# Reading a Nanobody Interface One Substitution at a Time

The target is a phage tail assembly protein from Campylobacterales.

Target sequence: MKKIELSNGKTVEMREPKVKDVRAVSFEKNEEERTYLLISNLTGISNDELNELSFKDFRKLDKELQGFF

Starting nanobody, numbered sequentially from its first residue: QVQLVESGGGLVQAGGSLRLSCGASGTPFVMGLMGWYRQASGKQRELVASIKISGSTNYADSVKGRFTISRDNAKNTVYLQMNSLKPEDTAVYYCKARRFNGYEFKDYWGQGTQVTVSS

Backbone model:
Amino acid sequence: MKKIELSNGKTVEMREPKVKDVRAVSFEKNEEERTYLLISNLTGISNDELNELSFKDFRKLDKELQGFF
Amino acid sequence: QVQLVESGGGLVQAGGSLRLSCGASGTPFVMGLMGWYRQASGKQRELVASIKISGSTNYADSVKGRFTISRDNAKNTVYLQMNSLKPEDTAVYYCKARRFNGYEFKDYWGQGTQVTVSS
Repeated sequence: MKKIELSNGKTVEMREPKVKDVRAVSFEKNEEERTYLLISNLTGISNDELNELSFKDFRKLDKELQGFF
Repeated sequence: QVQLVESGGGLVQAGGSLRLSCGASGTPFVMGLMGWYRQASGKQRELVASIKISGSTNYADSVKGRFTISRDNAKNTVYLQMNSLKPEDTAVYYCKARRFNGYEFKDYWGQGTQVTVSS
């Protein structure tokens, strides 16, 4: 479990991905949308909430995701 | 579409230094593993150095102690500081980035930048 502090002071927790998490998003062919879904599932952040993040904050989440692989 | 653009290549005398840069553009996403490969005329492309998103590095034996790889994750940019250059380092240097896209690893390659080391 990784903790990520966003620019607004909010802390988001990201679970370590498992095979089931990758399989759960495999239906989505668009790789960008698949990544958004994966981050949403691992953090519990809704798609609406993700869409409201700054690019700087979104990249913090994406960086931690890539660190698992 | 992800694009990797190298810069910093050129002609330099043996013993000199060059700093290569490679930025990834055309994506809101962070690159995972990044690295530098080189290909001398008539030879196969070989790994020079790579760096994980954590900052952990790997170097070819031929460049250890002379080259330093680094990255700026905020800029999706990887750097190669090349010191004590030798004529044997003459090659086209290619930037590589790898990212897990939720299904598979995807590799992206730059167009290459020429490094020529004169004796």

Every structure and every binding outcome below is computed, not measured in a laboratory.

1. What happens when the starting design, the first parent, takes Pro28→Ala/Arg99→Met/Tyr108→Asp, one change in CDR1 and two in CDR3? The trio is predicted to be deleterious, so the parent stays. In the parent, Pro28 touches the target's Phe55 and its backbone hydrogen-bonds to Arg59, Arg99 forms a salt bridge with Asp62 and lies against Gln66, and Tyr108 has only slight contact with Glu31. The variant's binding pose is too uncertain to read new contacts from. Methionine carries no charge, so losing the salt bridge probably contributes, but the three effects cannot be separated.

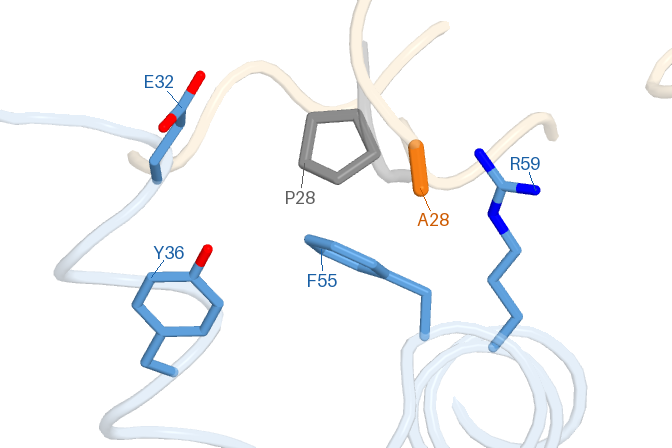
Close-up of Pro28→Ala near the target's Glu32, Tyr36, Phe55 and Arg59, with the variant laid onto the earlier design's pose; the old side chain is gray, the new one orange and the target's residues blue. Throughout, dashed lines are the polar contacts of just the one model drawn; some don't hold up in repeat predictions, and the text doesn't count them.

2. Can the same parent accept Pro28→Gly/Phe100→Tyr/Asn101→Val, again spanning CDR1 and CDR3? The combination is predicted to be neutral, and the parent is kept. Gly28 retains the backbone hydrogen bond to Arg59 but loses Phe55. Tyr100 keeps its backbone hydrogen bond to Gln66 and its contact with Phe69, but not the one with Val22. Val101 still touches Glu31 and now Arg34, giving up Asn101's hydrogen bonds to Arg34. Elsewhere, the binder's Glu104 gains a salt bridge with Arg34. Gains and losses may roughly cancel, though the trio hides what each substitution does alone.

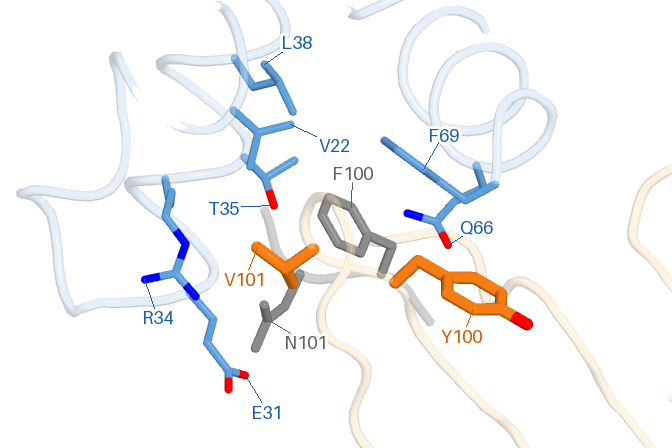
Close-up of Phe100→Tyr and Asn101→Val with the target's Val22, Glu31, Arg34, Thr35, Leu38, Gln66 and Phe69.

3. How does the parent respond to Pro28→Thr/Phe29→Trp in CDR1 together with Tyr103→Asn in CDR3? Predicted binding is stronger, and this variant becomes the new parent. Thr28 keeps the backbone hydrogen bond to Arg59 while losing contact with Phe55. Trp29 touches the same five residues as Phe29 did: Glu32, Thr35, Tyr36, Phe58 and Asp62. Asn103 stays against Arg34, as Tyr103 was. Phe100 also gains Leu38, and the backbone of Ala74, in the framework, gains a hydrogen bond to Arg59. Tryptophan's larger aromatic surface may help, but this step alone cannot assign the credit.

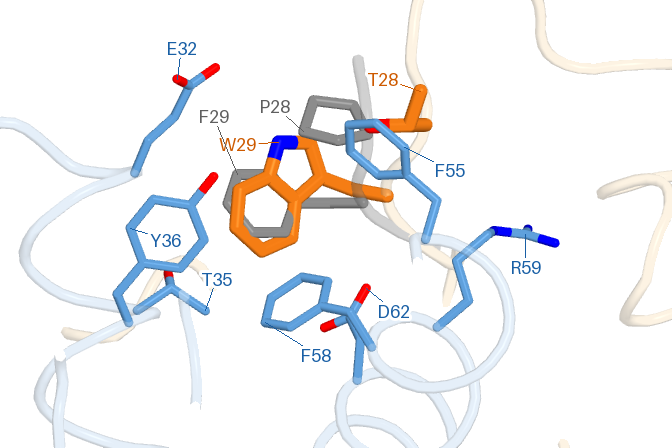
Close-up of Phe29→Trp and Pro28→Thr with the target's Glu32, Thr35, Tyr36, Phe55, Phe58, Arg59 and Asp62.

4. Next door in CDR1, what does Val30→Tyr do by itself? It is predicted to be beneficial, and the tyrosine is carried forward in a new parent. Both side chains touch Arg59, Asp62 and Lys63, and both residues make a backbone hydrogen bond to Asp62. The list of partners is therefore unchanged, and the backbone of Asn101 even loses a hydrogen bond to Thr35. A plausible reason for the gain is that tyrosine, larger and aromatic, offers more surface to the same neighbors.

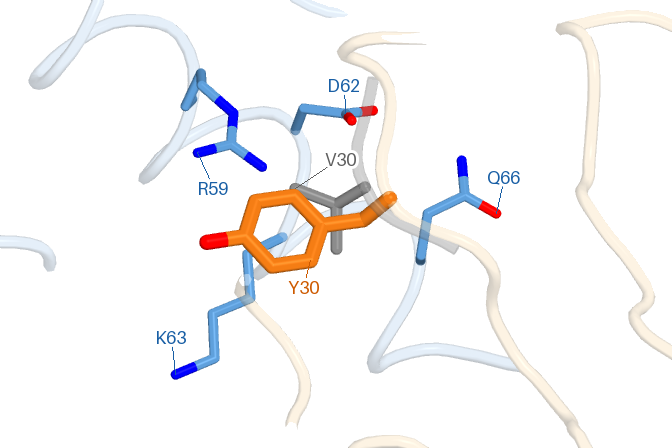
Close-up of Val30→Tyr with the target's Arg59, Asp62, Lys63 and Gln66.

5. Is the arginine at position 99 of CDR3 replaceable by a small polar residue, Arg99→Ser? This variant is predicted to bind far more weakly, and the parent stands. Arg99 pairs its positive charge with the target's Asp62 and also lies against Gln66. With serine, no reliable pose emerges, so its new contacts cannot be described. Serine is short and uncharged, so it cannot replace the salt bridge, which is the likeliest reason for the large loss.

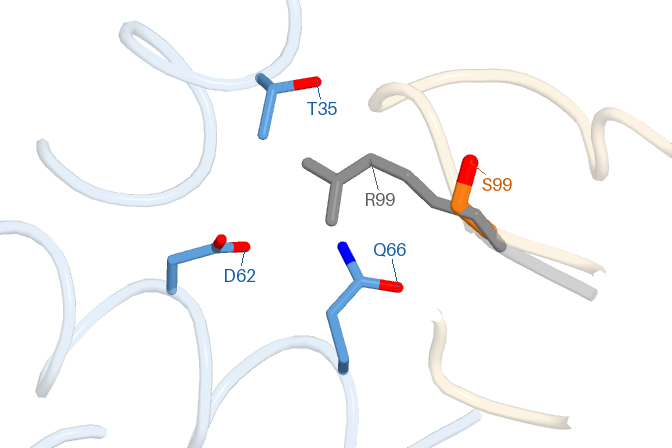
Close-up of Arg99→Ser with the target's Thr35, Asp62 and Gln66.

6. Position 30 now holds tyrosine; what if it becomes acidic, Tyr30→Asp? The substitution is predicted to be strongly deleterious, and Tyr30 remains. Asp30 does form a salt bridge with the target's Arg59 and keeps the backbone hydrogen bond to Asp62. Yet it gives up the tyrosine's contacts with Asp62 and Lys63, and sets a negative charge close to Asp62, itself negative. That repulsion, along with the lost aromatic surface, probably outweighs the new salt bridge. Ile53 also loses Gly67, and the backbone of Ala74 loses its hydrogen bond to Arg59.

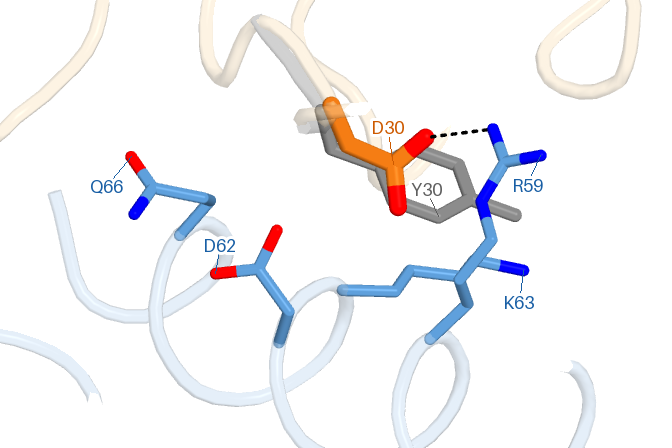
Close-up of Tyr30→Asp with the target's Arg59, Asp62, Lys63 and Gln66.

7. Does CDR1 need its tryptophan, or will Trp29→Phe, a return to the starting residue, serve as well? Predicted binding is far weaker, so Trp29 stays in the parent. The phenylalanine still reaches Glu32, Tyr36, Phe58 and Asp62, but no longer Thr35. Both side chains are aromatic, so the difference probably lies in size: the smaller ring covers less of the target. Here the substitution stands alone, which ties a large effect to this position in the current parent.

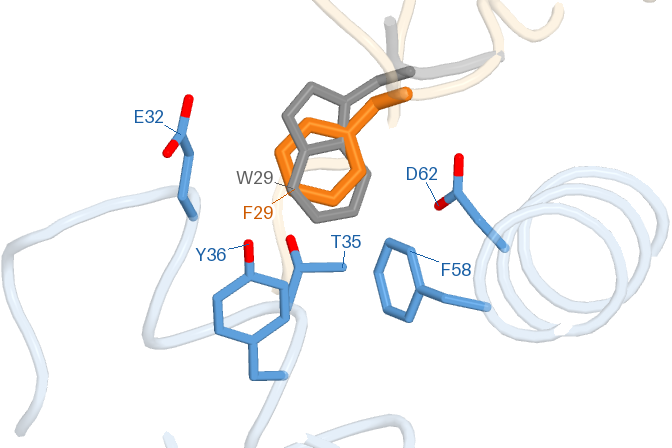
Close-up of Trp29→Phe with the target's Glu32, Thr35, Tyr36, Phe58 and Asp62.

8. In CDR3, can an aliphatic side chain replace an aromatic one, Phe100→Leu? The variant is predicted to bind more weakly, and the parent is retained. Phe100 lies against Val22, Leu38 and Phe69; Leu100 keeps only Phe69, along with the backbone hydrogen bond to Gln66. Asn103 picks up hydrogen bonds to Ser26 and Arg34, while Asn101 loses one to Arg34. The likely reason is that leucine, though nonpolar, is smaller and fills less of this greasy patch.

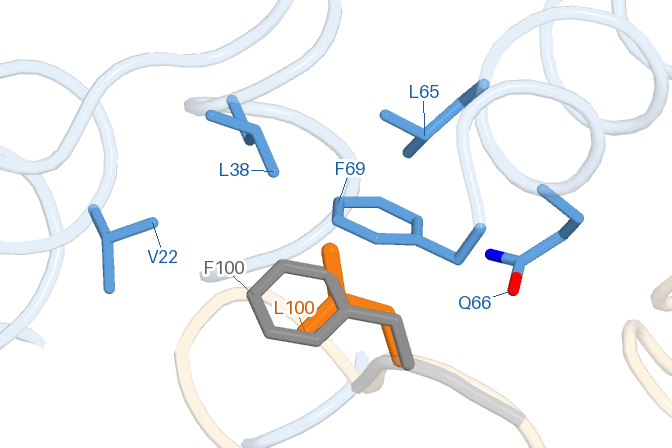
Close-up of Phe100→Leu with the target's Val22, Leu38, Leu65, Gln66 and Phe69.

9. What becomes of the parent under Thr28→Arg/Tyr30→Phe/Phe105→Arg, two changes in CDR1 and one in CDR3? The trio is predicted to be strongly deleterious and is not carried forward. Arg28 keeps the backbone hydrogen bond to Arg59 but not the contact with Phe55. Phe30 preserves all of Tyr30's listed contacts. Arg105 exchanges Phe105's contact with Phe69 for a hydrogen bond to that residue's backbone. Trp29 gains a hydrogen bond to Glu32, and Ile53 loses Gly67. Placing a charge where an aromatic ring met Phe69 may be costly, but the loss cannot be pinned on one substitution.

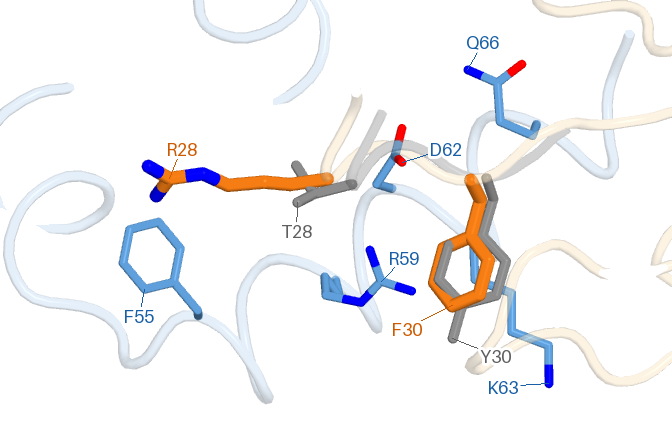
Close-up of Tyr30→Phe and Thr28→Arg with the target's Phe55, Arg59, Asp62, Lys63 and Gln66.

10. Would a side chain help where CDR3 has none, Gly102→Met? Predicted binding is far weaker, and the glycine stays. Gly102 has only slight contact with Val22, Val25, Arg34, Thr35 and Leu38. Met102 makes firmer contact with Val25, Arg34 and Leu38, but Phe100 loses both Val22 and Leu38, and Ile53 loses Gly67. Glu104 also comes close to Glu31, another negative charge. The added bulk seems to cost neighboring residues more than it earns.

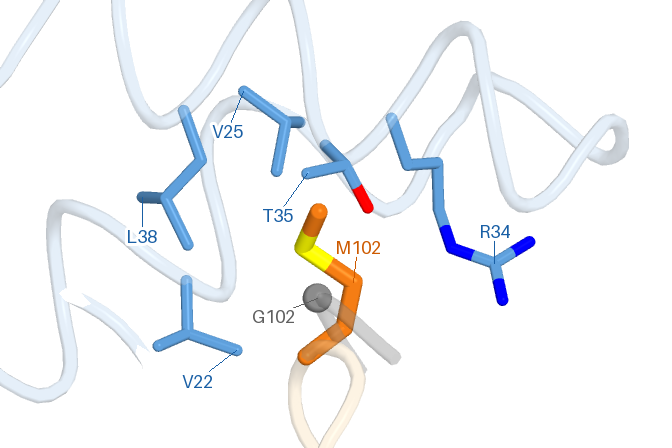
Close-up of Gly102→Met with the target's Val22, Val25, Arg34, Thr35 and Leu38.

11. Position 103 in CDR3 began as tyrosine and is now asparagine; how does Asn103→Tyr, the reversal, fare? It is predicted to be deleterious, so Asn103 stays in the parent. Either side chain rests against the target's Arg34, and with tyrosine the backbone of Asn101 even gains a hydrogen bond to Thr35. The contacts therefore do not explain the loss. What this step adds is isolation: in this parent, asparagine is favored over tyrosine on its own account.

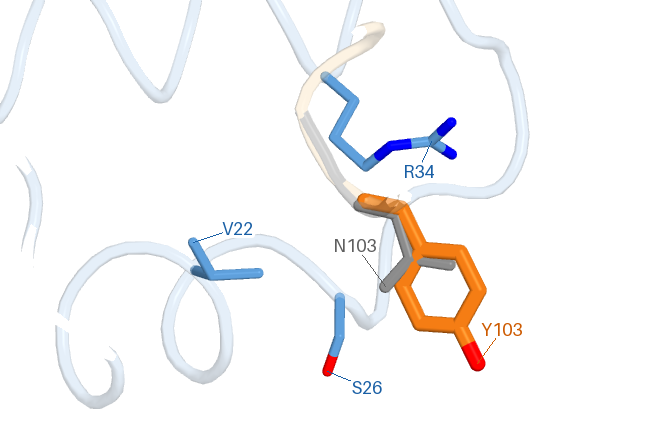
Close-up of Asn103→Tyr with the target's Val22, Ser26 and Arg34.

12. If a larger aromatic is tried near the end of CDR3, Phe105→Trp, what follows? The substitution is predicted to be strongly deleterious, and Phe105 is kept. Both side chains touch the target's Phe69, so the local contact survives. The only recorded loss is elsewhere, where Ile53 in CDR2 no longer meets Gly67. That seems a thin explanation for so large a drop; tryptophan may simply be too big here, but the contacts do not settle it.

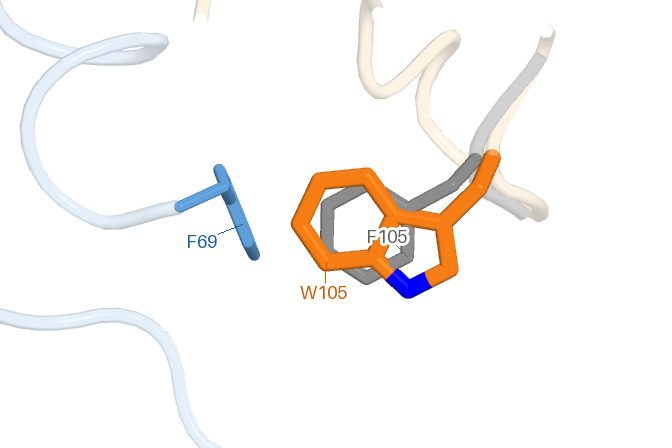
Close-up of Phe105→Trp with the target's Phe69.

13. Could a smaller, more polar ring take over in CDR1, Tyr30→His? This variant is predicted to bind more weakly, and the parent is unchanged. His30 still touches Arg59 and Lys63 and keeps the backbone hydrogen bond to Asp62, but its side chain loses contact with Asp62. The probable reason is size, since histidine has less surface to offer than tyrosine.

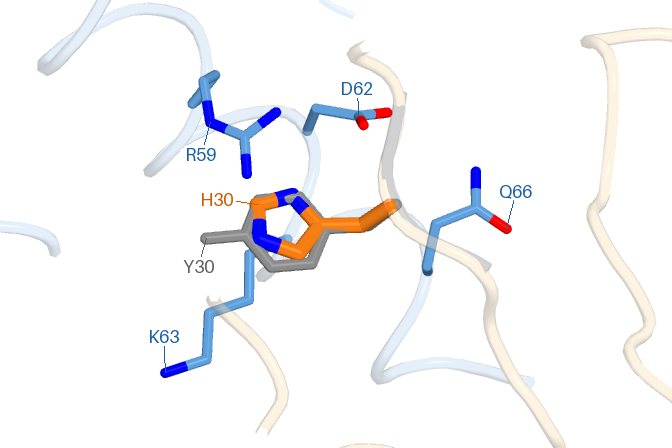
Close-up of Tyr30→His with the target's Arg59, Asp62, Lys63 and Gln66.

14. Can a bulky nonpolar side chain do the job at position 99, Arg99→Ile? Predicted binding is far weaker, and Arg99 remains. The parent's arginine holds its salt bridge with Asp62 and its contact with Gln66, whereas the isoleucine variant yields no dependable pose. Isoleucine has bulk but no charge, so it leaves Asp62 without its partner, the likely source of the loss.

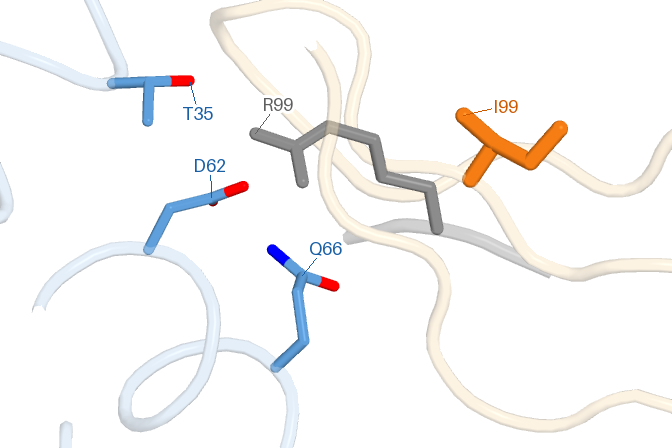
Close-up of Arg99→Ile near the target's Thr35, Asp62 and Gln66, with the variant laid onto the earlier design's pose.

15. What if the polar residue at position 101 of CDR3 turns nonpolar, Asn101→Ile? The substitution is predicted to be beneficial, and the isoleucine enters a new parent. Asn101 hydrogen-bonds to the target's Glu31 and Arg34. Ile101 gives up those side-chain bonds but still touches Glu31 and keeps its backbone hydrogen bond to Arg34, while Asn103 gains a hydrogen bond to Arg34. Perhaps the larger nonpolar side chain gains more from being buried than the asparagine did from its hydrogen bonds.

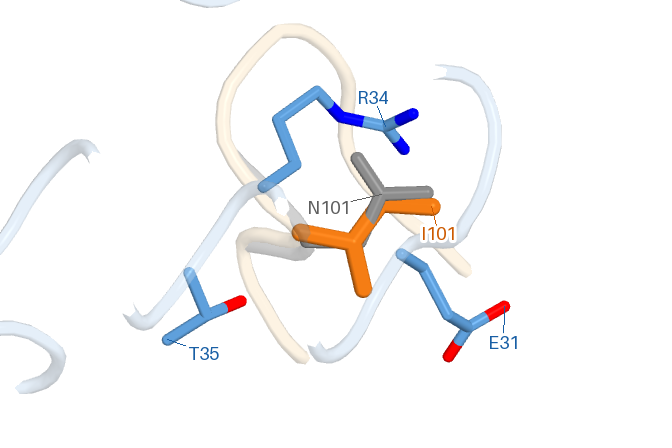
Close-up of Asn101→Ile with the target's Glu31, Arg34 and Thr35.

16. Does the shape of that nonpolar side chain matter, as tested by Ile101→Met? The exchange is predicted to be neutral, and the parent keeps isoleucine. Met101 makes the same contact with Glu31 and the same backbone hydrogen bond to Arg34. Nearby, Glu104 gains a salt bridge with Arg34 but also sits close to the like-charged Glu31. The two side chains are similar in size and polarity, which fits the lack of change.

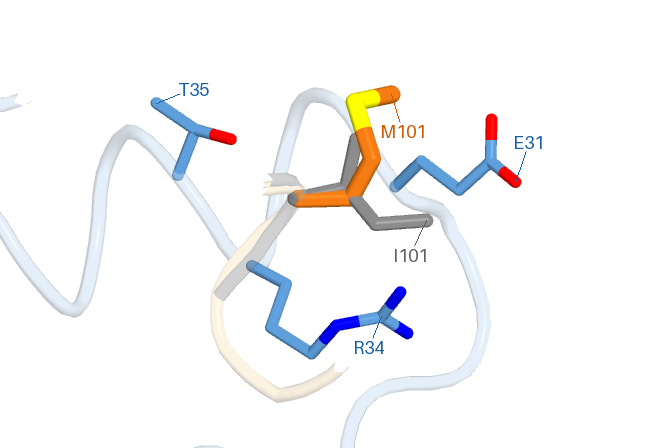
Close-up of Ile101→Met with the target's Glu31, Arg34 and Thr35.

17. With isoleucine now at position 101, how does Phe100→Leu behave in the new parent? It is predicted to be strongly deleterious, and Phe100 stays. The phenylalanine touches Leu38 and Phe69; the leucine keeps Phe69 and the backbone hydrogen bond to Gln66 but loses Leu38. The backbone of Ile101 also loses its hydrogen bond to Arg34. As before, the smaller, non-aromatic side chain probably covers too little nonpolar surface.

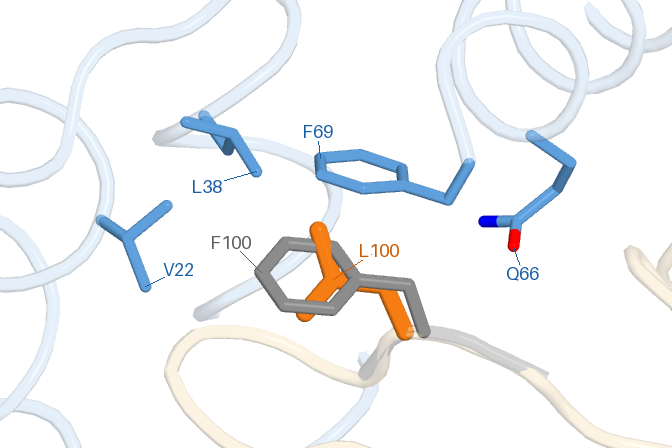
Close-up of Phe100→Leu with the target's Val22, Leu38, Gln66 and Phe69.

18. What does reversing the charge at position 99 do, Arg99→Glu? The variant is predicted to bind far more weakly, and the parent stands. The salt bridge with Asp62 disappears, and Glu99 keeps only slight contact with Gln66. Gly102 gains backbone hydrogen bonds to Glu31 and Thr35, but Ile101 loses its own to Arg34, Ile53 loses Gly67, and Glu104 comes close to Glu31. A negative residue cannot pair with the negative Asp62, which probably accounts for much of the loss.

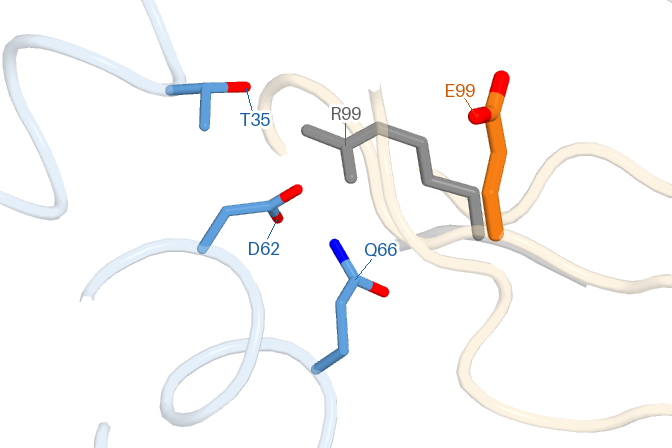
Close-up of Arg99→Glu with the target's Thr35, Asp62 and Gln66.

The best design overall is therefore the parent that came out of Asn101→Ile. It differs from the start by Pro28→Thr/Phe29→Trp/Val30→Tyr/Asn101→Ile/Tyr103→Asn, and its predicted binding is far stronger than the starting design's.

Final nanobody: QVQLVESGGGLVQAGGSLRLSCGASGTTWYMGLMGWYRQASGKQRELVASIKISGSTNYADSVKGRFTISRDNAKNTVYLQMNSLKPEDTAVYYCKARRFIGNEFKDYWGQGTQVTVSS

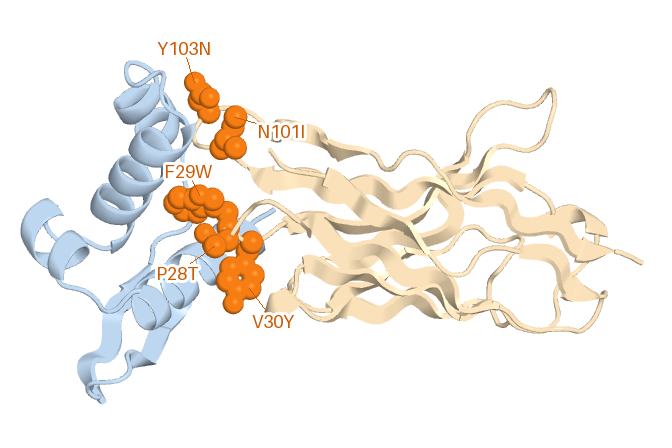
The whole final complex, with the target in pale blue, the binder in pale orange, and the side chains that differ from the start shown as orange spheres.

What does this target want from a binder? The predictions favor a positive charge facing Asp62: Arg99 supplies it, and serine, isoleucine and glutamate each fail there alone. They favor large aromatics in CDR1, with tryptophan over phenylalanine at 29, and tyrosine over valine, histidine or aspartate at 30. Phenylalanine at 30 was tried only within a losing trio, so it remains open.

In CDR3, the nonpolar patch around Leu38 and Phe69 favors phenylalanine over leucine at 100, while tyrosine there appeared only in a neutral trio. Phenylalanine also beats tryptophan at 105, so bigger is not always better. Position 101 favors isoleucine over asparagine, with methionine equivalent. Position 102 favors glycine over methionine, and 103 asparagine over tyrosine, though the contacts leave that last preference unexplained.

Position 28 is less clear, because its substitutions always came with others; its backbone hydrogen bond to Arg59 persists with threonine, glycine or arginine. Ile53, against Lys63, Gln66 and Gly67, and Lys106, in a salt bridge with Glu31, belong to the final interface but were never varied. The things to avoid, on these predictions, are losing or reversing the charge at 99, placing an acid at 30 beside Asp62, trimming the aromatics at 29 and 100, and adding bulk at 102.